A binder at this site had to cover two separate nonpolar patches, one on a helix and one on a set of strands, while accommodating the acidic and basic side chains around them. The target was a replication protein from the Terrabacteria group, possibly a single domain of it, and the binder was a three-helix miniprotein of 67 residues. All structures here were modeled, and every effect on binding is a prediction rather than a measurement.

Target sequence: MNNRDYISSIITQFSGRNNIIPIPVIYLEITEDYPSAALLNQMIYWSDKTSRKDGYFYKTYNEWFEELHLTEYQVRRATKKLNSLGFVETALKKANGAPTLHYKVDTTQVSEWILKKLKNGNLTNLRMETEETQESLTEITTEITTENNISASKNAQDSQLINEFNEWYELYNKKKDRKAAFTKFKTARKKHTFEVIMKGTKEYLKTITNKQYQKYPKTFLHNESYLEDYSDSYVNAEPLTGNIFDELRNEYK

Starting binder: SFEGFTPEQMDLAMALANQIRRVRESARAGVDEGELREQMRNLRESMMLFQEFNGPEKLRQVQRMAQ

Folding the sequences together gives this model.
Amino acid sequence: MNNRDYISSIITQFSGRNNIIPIPVIYLEITEDYPSAALLNQMIYWSDKTSRKDGYFYKTYNEWFEELHLTEYQVRRATKKLNSLGFVETALKKANGAPTLHYKVDTTQVSEWILKKLKNGNLTNLRMETEETQESLTEITTEITTENNISASKNAQDSQLINEFNEWYELYNKKKDRKAAFTKFKTARKKHTFEVIMKGTKEYLKTITNKQYQKYPKTFLHNESYLEDYSDSYVNAEPLTGNIFDELRNEYK
Amino acid sequence: SFEGFTPEQMDLAMALANQIRRVRESARAGVDEGELREQMRNLRESMMLFQEFNGPEKLRQVQRMAQ
């Protein structure tokens, strides 16, 4: 058994998942960035799977990590690059009742770039095709495990938590017993995302017509009141501010 | 400006700002009226959804980003 077969057999024992992240070399040539090339390939795959008529699909950063082993930072950076190349658009759309980042691939733009790249190099490649007796250049993806293992600084995480609490505390606007509220906020953040807490808090605050009856901050957080359904008491959201749609109509030719 | 946006909020804000710009470009280009109406309806839905979760001040910041 050669080294490759031996290692492959070990890998197979560990995983029932697809352990290979394929990256077409042409995507590496176009993007000049391994995370971007891997992400583009995977986005094209998902662009074919969406049931949406507008061609958008969504993926969470956790799902991107599961599929590509790319971190949130790497996906965000790669998405910006793919957008600057004209290959990917993002949009805010609803998924699971919440605003969610959606992606759309412009396959026409991608195909045009590929054709340009092949045309510019095609004469050289045509000559090389006559010598394609070369063996398996295994197109095993080069490692996408570039997860920079720079742990988020504990100080950075503490600062983010404090900033989140300050934002929440200002929103809540019933400033009683701040220290106890912060302690409960830390506990809540261990179990729930900041977005869940903020959304539920905003929904609760819409039901408050007299601040006297608003729960104290620590009580609200302790009881996880941000998870309660207030829809029976819901007052509709504020109308959009500004005149952007009038501006857009005035620009129409 | 993106004062007080988490990374996730900024992702959505940038997507929404880009959507505003795309609708503006469509309007200036004189696209089909039905297509523009659909784009504006979609934009309104996205803006209402953003405002519901983030408040009107953050939506105002997004609109300034799209300027």

In the starting model, the binder's first two helices spanned both patches. The target's helical patch included Ile244, Phe245 and Leu248, with Glu251 and Tyr252 at its end, and its strand patch included Leu92, Pro99 and Leu101. Each trial made one mutation in the parent, meaning the best binder up to that point.

## Trial 1: Q63E

Gln63, in the binder's third helix, only grazed the target's Thr241 and Ile244. The prediction for Q63E was essentially unchanged binding, and the parent was kept. Glu63 grazed the same residues, so the added charge probably lay too far toward the edge to matter.

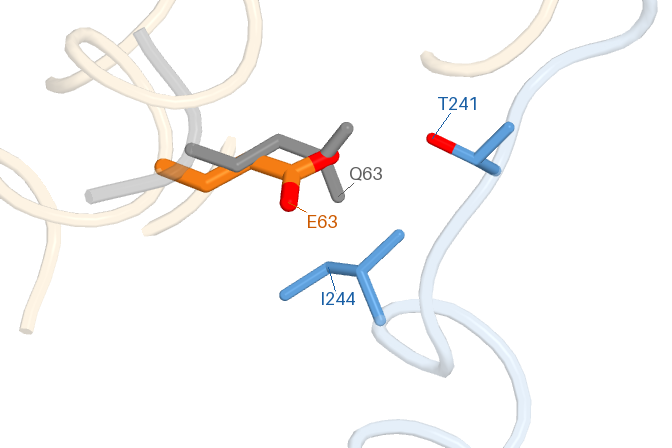
Q63E beside the target's Thr241 and Ile244, with the old side chain in gray, the new one in orange and target residues in blue. Only one of the repeated predictions is pictured each time, with dashes for its possible hydrogen bonds; the text follows the consensus of the predictions, so the two can differ.

## Trial 2: G4N

Gly4, in a loop near the binder's amino terminus, had no consistent contact with the target. With G4N, predicted binding stayed put, and the mutation was not retained. Asn4 found no partner either. The binder's Ser46 gained packing against the target's Leu92, without evident benefit.

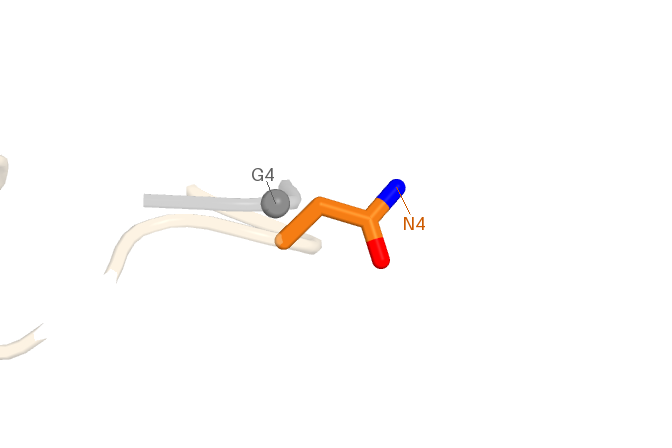
G4N, with no target residue near enough to be drawn.

## Trial 3: P7Y

Pro7, early in the binder's first helix, lay just within reach of the target's Glu72 and Arg76. After P7Y, the modeled interface was plausibly as stable as before, so the parent stood. Tyr7 packed against Arg76, and the binder's Glu8 no longer sat near the like-charged Glu72. Both changes looked chemically helpful but were apparently too peripheral to count.

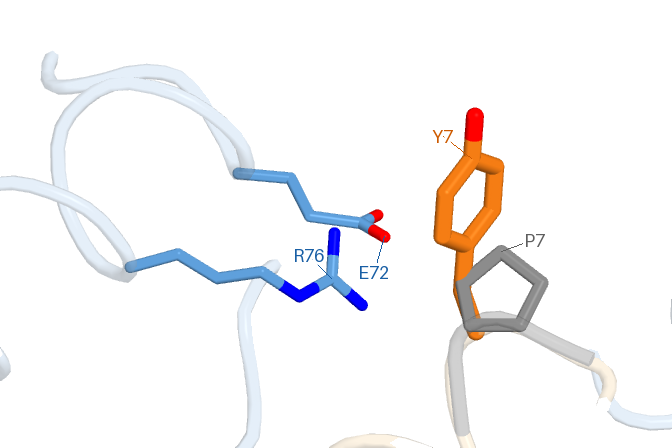
P7Y near the target's Glu72 and Arg76, with the old binder overlaid on the new pose.

## Trial 4: L36K

Leu36, in the binder's second helix, rested against the target's Tyr252. The call for L36K was flat predicted binding, and Leu36 stayed. Lys36 still packed on the ring, as the hydrocarbon part of a lysine can. Tyr252 lost its hydrogen bonds to the backbone of the binder's Val31 and Glu33 but gained one from Gln39, along with packing from Val31 and Met40. These exchanges may have canceled out.

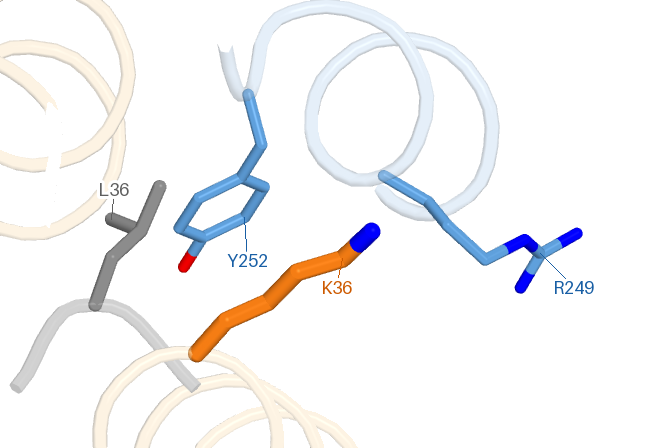
L36K beside the target's Arg249 and Tyr252.

## Trial 5: L12M

Leu12, in the binder's first helix, nestled among the target's Leu92, Pro99, Thr100 and Leu101. With L12M, predicted binding fell sharply, and the mutation was discarded. Met12 kept Leu92 and Pro99 but lost Thr100 and Leu101. Branched leucine probably filled the width of this patch in a way that slender, flexible methionine could not, although both are nonpolar.

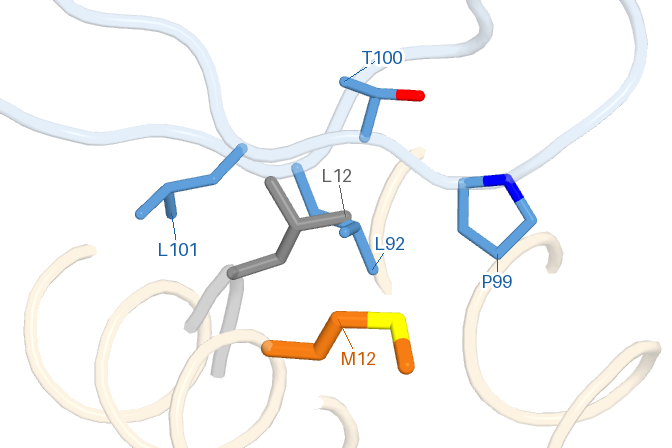
L12M among the target's Leu92, Pro99, Thr100 and Leu101.

## Trial 6: R22Y

Arg22, in the binder's first helix, packed against the target's Glu89 and formed a salt bridge with it. After R22Y, the interface was predicted to be less stable, so Arg22 remained. The binder shifted, and Tyr22 instead lay against the target's Gln212 and hydrogen-bonded to Tyr216. These neutral contacts apparently did not make up for the lost charge pair and the change of position.

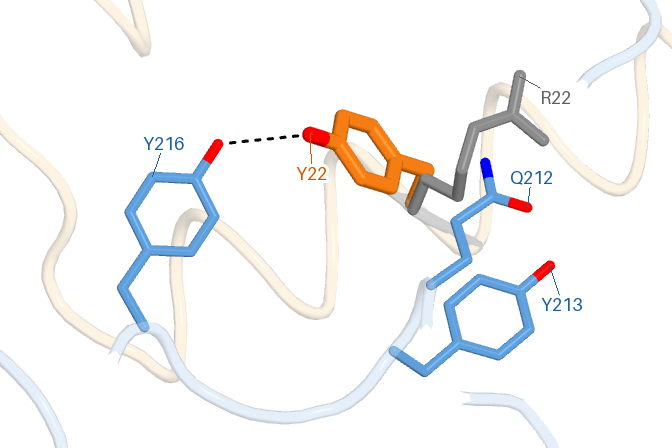
R22Y near the target's Gln212, Tyr213 and Tyr216, with the old binder overlaid on the new pose.

## Trial 7: I20L

Ile20, in the binder's first helix, packed against Ile244 of the target's helical patch. The call for I20L was stronger predicted binding, and this variant became the parent. Leu20 still met Ile244, but the binder settled differently. Its Gln19 now packed on the target's Ala91 and hydrogen-bonded to the backbone of Leu92, while its Ser46 packed on Leu92. Moving the side-chain branch one carbon outward may have let the binder sit better against the strands, and leucine is also the better helix former.

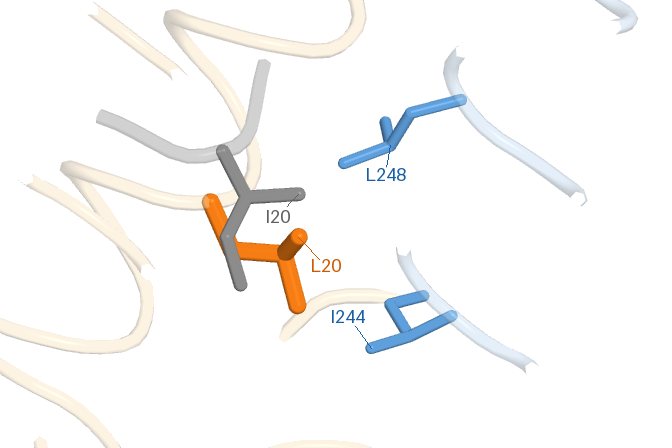
I20L beside the target's Ile244 and Leu248.

## Trial 8: G30Q

Gly30, in the loop between the binder's first two helices, brushed the target's Tyr252. With G30Q, predicted binding held level, and the I20L parent was kept. Gln30 hydrogen-bonded to the backbone of Tyr252, and the binder's Phe53 reached the target's Thr219. A hydrogen bond at an exposed edge competes with water, which may explain the lack of gain.

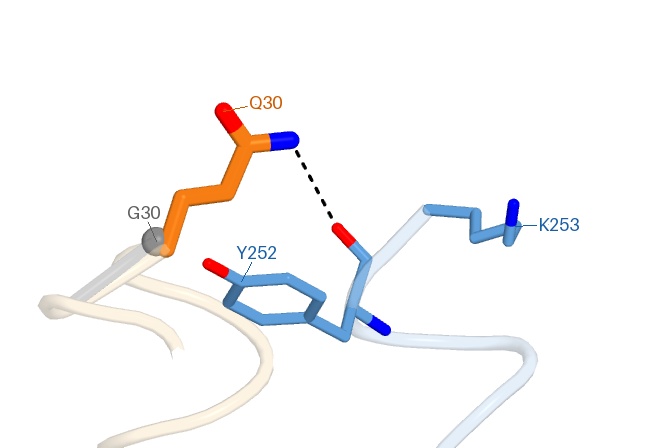
G30Q near the target's Tyr252 and Lys253, with the old binder overlaid on the new pose.

## Trial 9: L59K

Leu59, in the binder's third helix, made no lasting contact with the target. After L59K, the modeled interface was plausibly less stable, and the mutation was dropped. Lys59 made none either, yet the binder moved. Its Arg24 lost the target's Leu248 and the salt bridge to Glu251, and its Val31 lost a backbone hydrogen bond to Tyr252, although its Met47 gained packing on that ring. Leu59 may have supported the binder's own fold, but the contacts did not establish a cause.

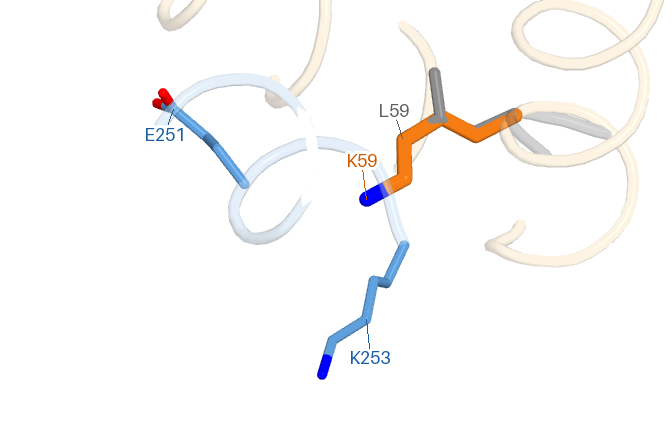
L59K with the target's Glu251 and Lys253, and the old binder overlaid on the new pose.

## Trial 10: L49V

Leu49, in the binder's second helix, lay against the target's Leu92, Lys94 and Pro99. The prediction for L49V was weaker binding, so Leu49 stayed. Val49 reached only Pro99. As the binder shifted, its Leu12 lost the target's Thr100 and Leu101, and its Asp11 lost a hydrogen bond to Tyr61. New polar links, from the binder's Arg22 to Thr90 and its Glu45 to Lys93, did not compensate. Valine was probably too short to cover the strand patch.

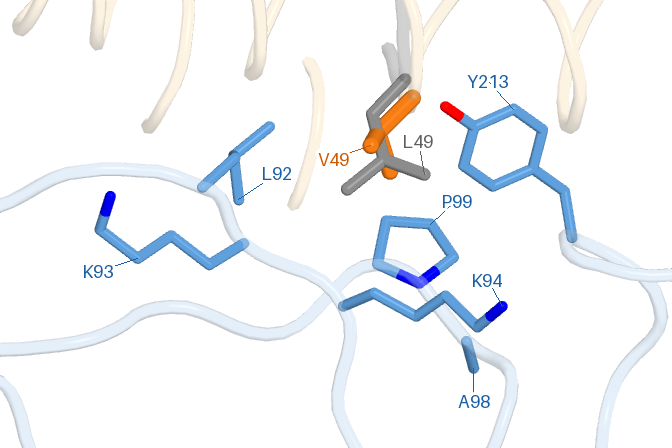
L49V near the target's Leu92, Lys94 and Pro99.

## Trial 11: N42R

Asn42, in the binder's second helix, had no regular partner on the target. With N42R, predicted binding went up, and the new parent carried both I20L and N42R. Arg42 packed against the target's Thr60, and the binder changed position on the strands. Its Asp11 left the target's Tyr61 and the like-charged Glu72 and formed a salt bridge with Lys94, while its Leu12 gained Lys93 and its Ala15 packed on Lys94. The benefit probably came from this wider rearrangement, which arginine's longer reach may have favored.

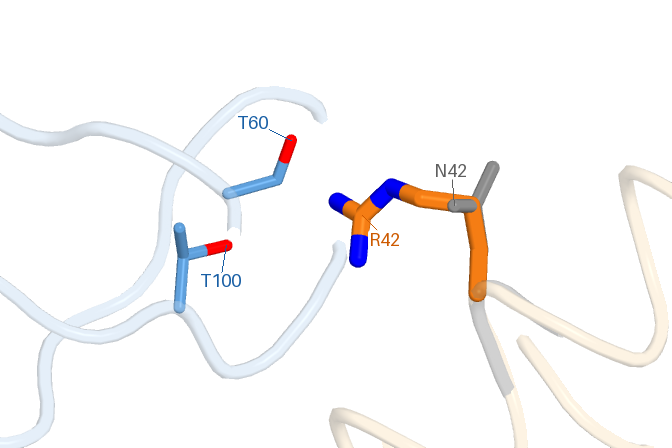
N42R near the target's Thr60 and Thr100, with the old binder overlaid on the new pose.

## Trial 12: Q63E

In the new parent, the binder's Gln63 only skimmed the target's Ile244. After Q63E, the interface was predicted to be about as stable as before, and Gln63 was retained. Glu63 remained marginal, and the binder's Arg24 lost packing against the target's Glu251 at no clear cost. This substitution had thus made little difference in either parent.

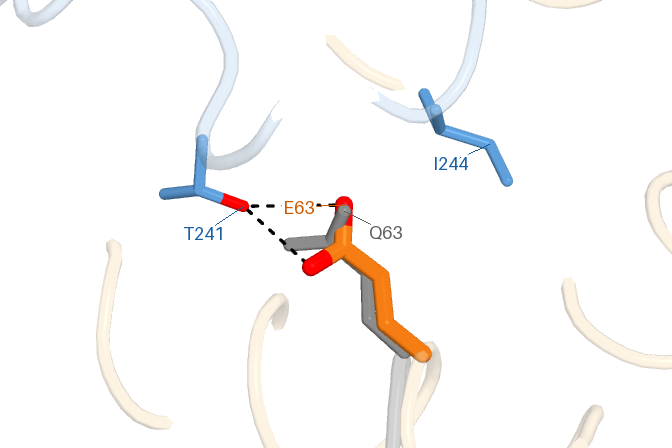
Q63E beside the target's Thr241 and Ile244.

## Trial 13: R44K

Arg44, in the binder's second helix, packed against the target's Phe245. The call for R44K was much weaker predicted binding, and the parent stood. Lys44 still touched Phe245, but the binder slid back toward its earlier arrangement. Its Asp11 returned to the target's Tyr61 and Arg76, its Leu12 traded Lys93 for Thr100, and the contacts of Asp11 and Ala15 with Lys94 disappeared. Arginine's broad, flat guanidinium group may have steadied the newer pose in a way that charge alone could not.

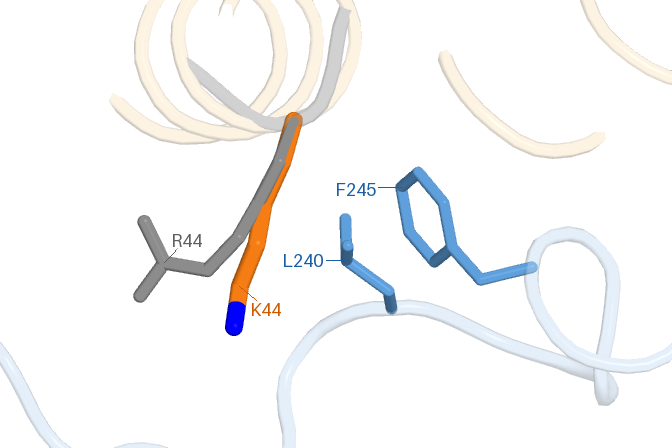
R44K beside the target's Leu240 and Phe245, with the old binder overlaid on the new pose.

## Trial 14: M40W

Met40, in the binder's second helix, spanned the target's Phe245, Leu248 and Arg249. With M40W, predicted binding barely moved, so Met40 stayed. Trp40 kept Phe245 and Leu248 but lost Arg249. The binder's Gln63 gained the target's Ile244, while its Gln19, Arg24 and Arg28 lost packing on Ala98, Leu248 and Glu251, respectively. The larger ring seemed to fit at the expense of other contacts.

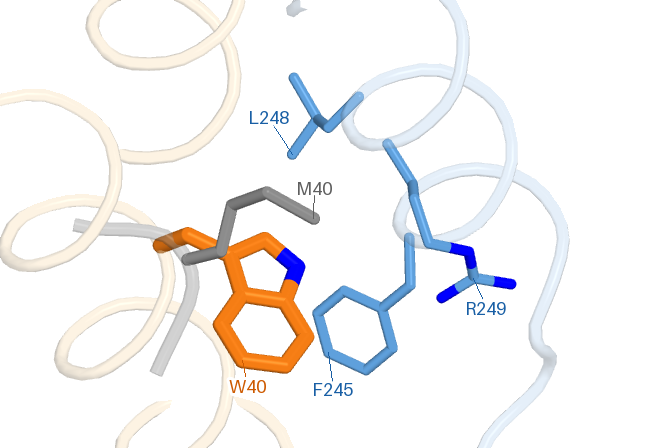
M40W against the target's Phe245, Leu248 and Arg249.

## Trial 15: A15V

Ala15, in the binder's first helix, sat against the target's Lys94. After A15V, the interface was predicted to be far less stable, and the mutation was rejected. The variant could not be placed on the target with confidence, so no new contacts could be assigned. Valine's branched side chain may have crowded a close approach to the strand, and it also suits a helix less well than alanine.

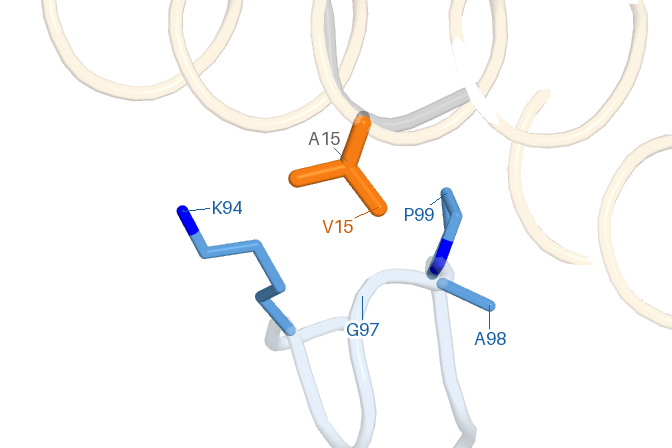
A15V near the target's Lys94, Gly97, Ala98 and Pro99, with the variant overlaid on the parent's pose.

## Trial 16: M48L

Met48, in the binder's second helix, made only glancing contact with the target's Tyr61, Glu72, Arg76 and Leu240. The prediction for M48L was flat binding, and the parent was unchanged. Leu48 packed more definitely on Leu240, but this partly polar surrounding appeared to accept either side chain.

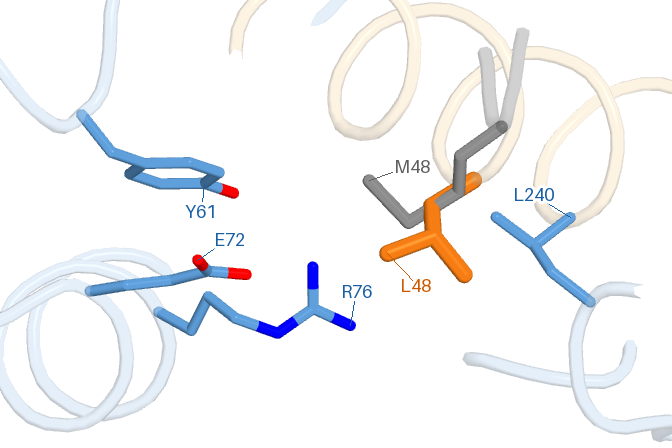
M48L among the target's Tyr61, Glu72, Arg76 and Leu240.

## Trial 17: D32E

Asp32, in the loop before the binder's second helix, lightly touched the target's Tyr252. With D32E, predicted binding stayed about the same, and Asp32 was kept. Glu32 touched the ring just as lightly, so lengthening the acid apparently brought no useful partner within reach.

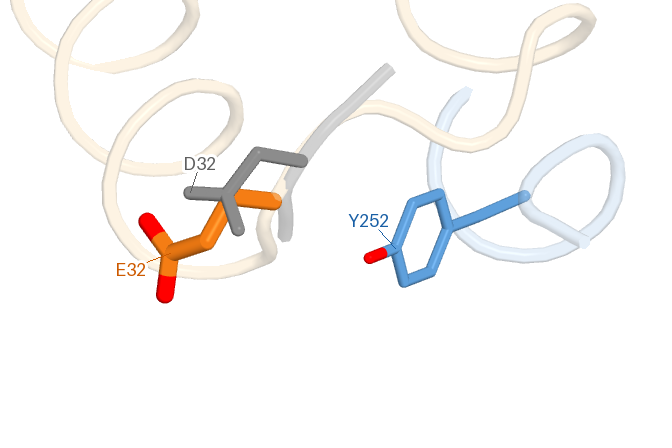
D32E beside the target's Tyr252.

## The final design

The best design carried I20L and N42R. Its predicted binding was far better than that of the starting binder, and its interface was modeled with confidence.

Final binder: SFEGFTPEQMDLAMALANQLRRVRESARAGVDEGELREQMRRLRESMMLFQEFNGPEKLRQVQRMAQ

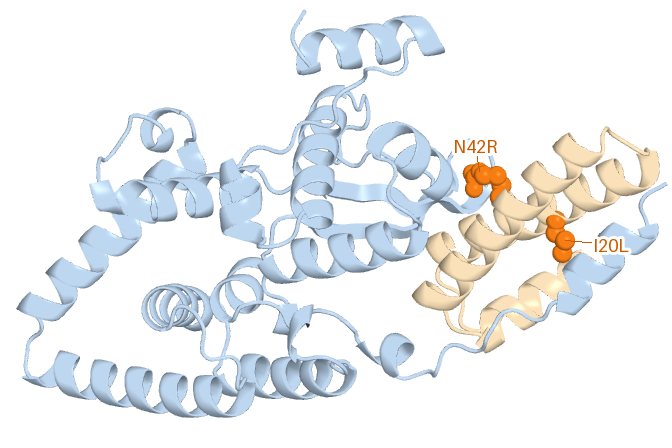
The final complex, with the target in pale blue, the binder in pale orange and the side chains that differ from the start as orange spheres.

## What this target wants from a binder

The predictions favored close, well-shaped nonpolar cover on both patches. On the target's strands, this meant the binder's Leu12 and Leu49 around Leu92, and a small Ala15 against Lys94. On the target's helix, it meant the binder's Leu20 against Ile244 and Arg44 against Phe245. The binder's Val23, Met40, Leu43 and Met47 completed the helical cover, and its Phe53 lay on the strands, but of these only Met40 was varied, with tryptophan tolerated.

Around the patches, the predictions favored arginine over asparagine at binder position 42, near the target's Thr60. They also favored arginine over tyrosine at position 22, although that comparison preceded the move that brought Arg22 to the backbone of the target's Gly97. In the final model, the binder's Asp11 paired with the target's Lys94, Arg24 and Arg28 with Glu251, Glu52 with Arg76, and Arg60 with Glu238. None of these salt bridges was tested by mutating its binder residue.

The predictions argued against seemingly conservative swaps at closely fitted binder positions: methionine at 12, valine at 15 or 49, and lysine at 44. They also disfavored lysine in place of Leu59, despite its lack of steady target contact. The mutations tried at binder positions 4, 7, 30, 32, 36, 48 and 63 changed little, even when they added a contact. Both predicted gains came with a shift of the whole binder, so the models favored side chains that helped it sit well across both patches over isolated additions at the rim.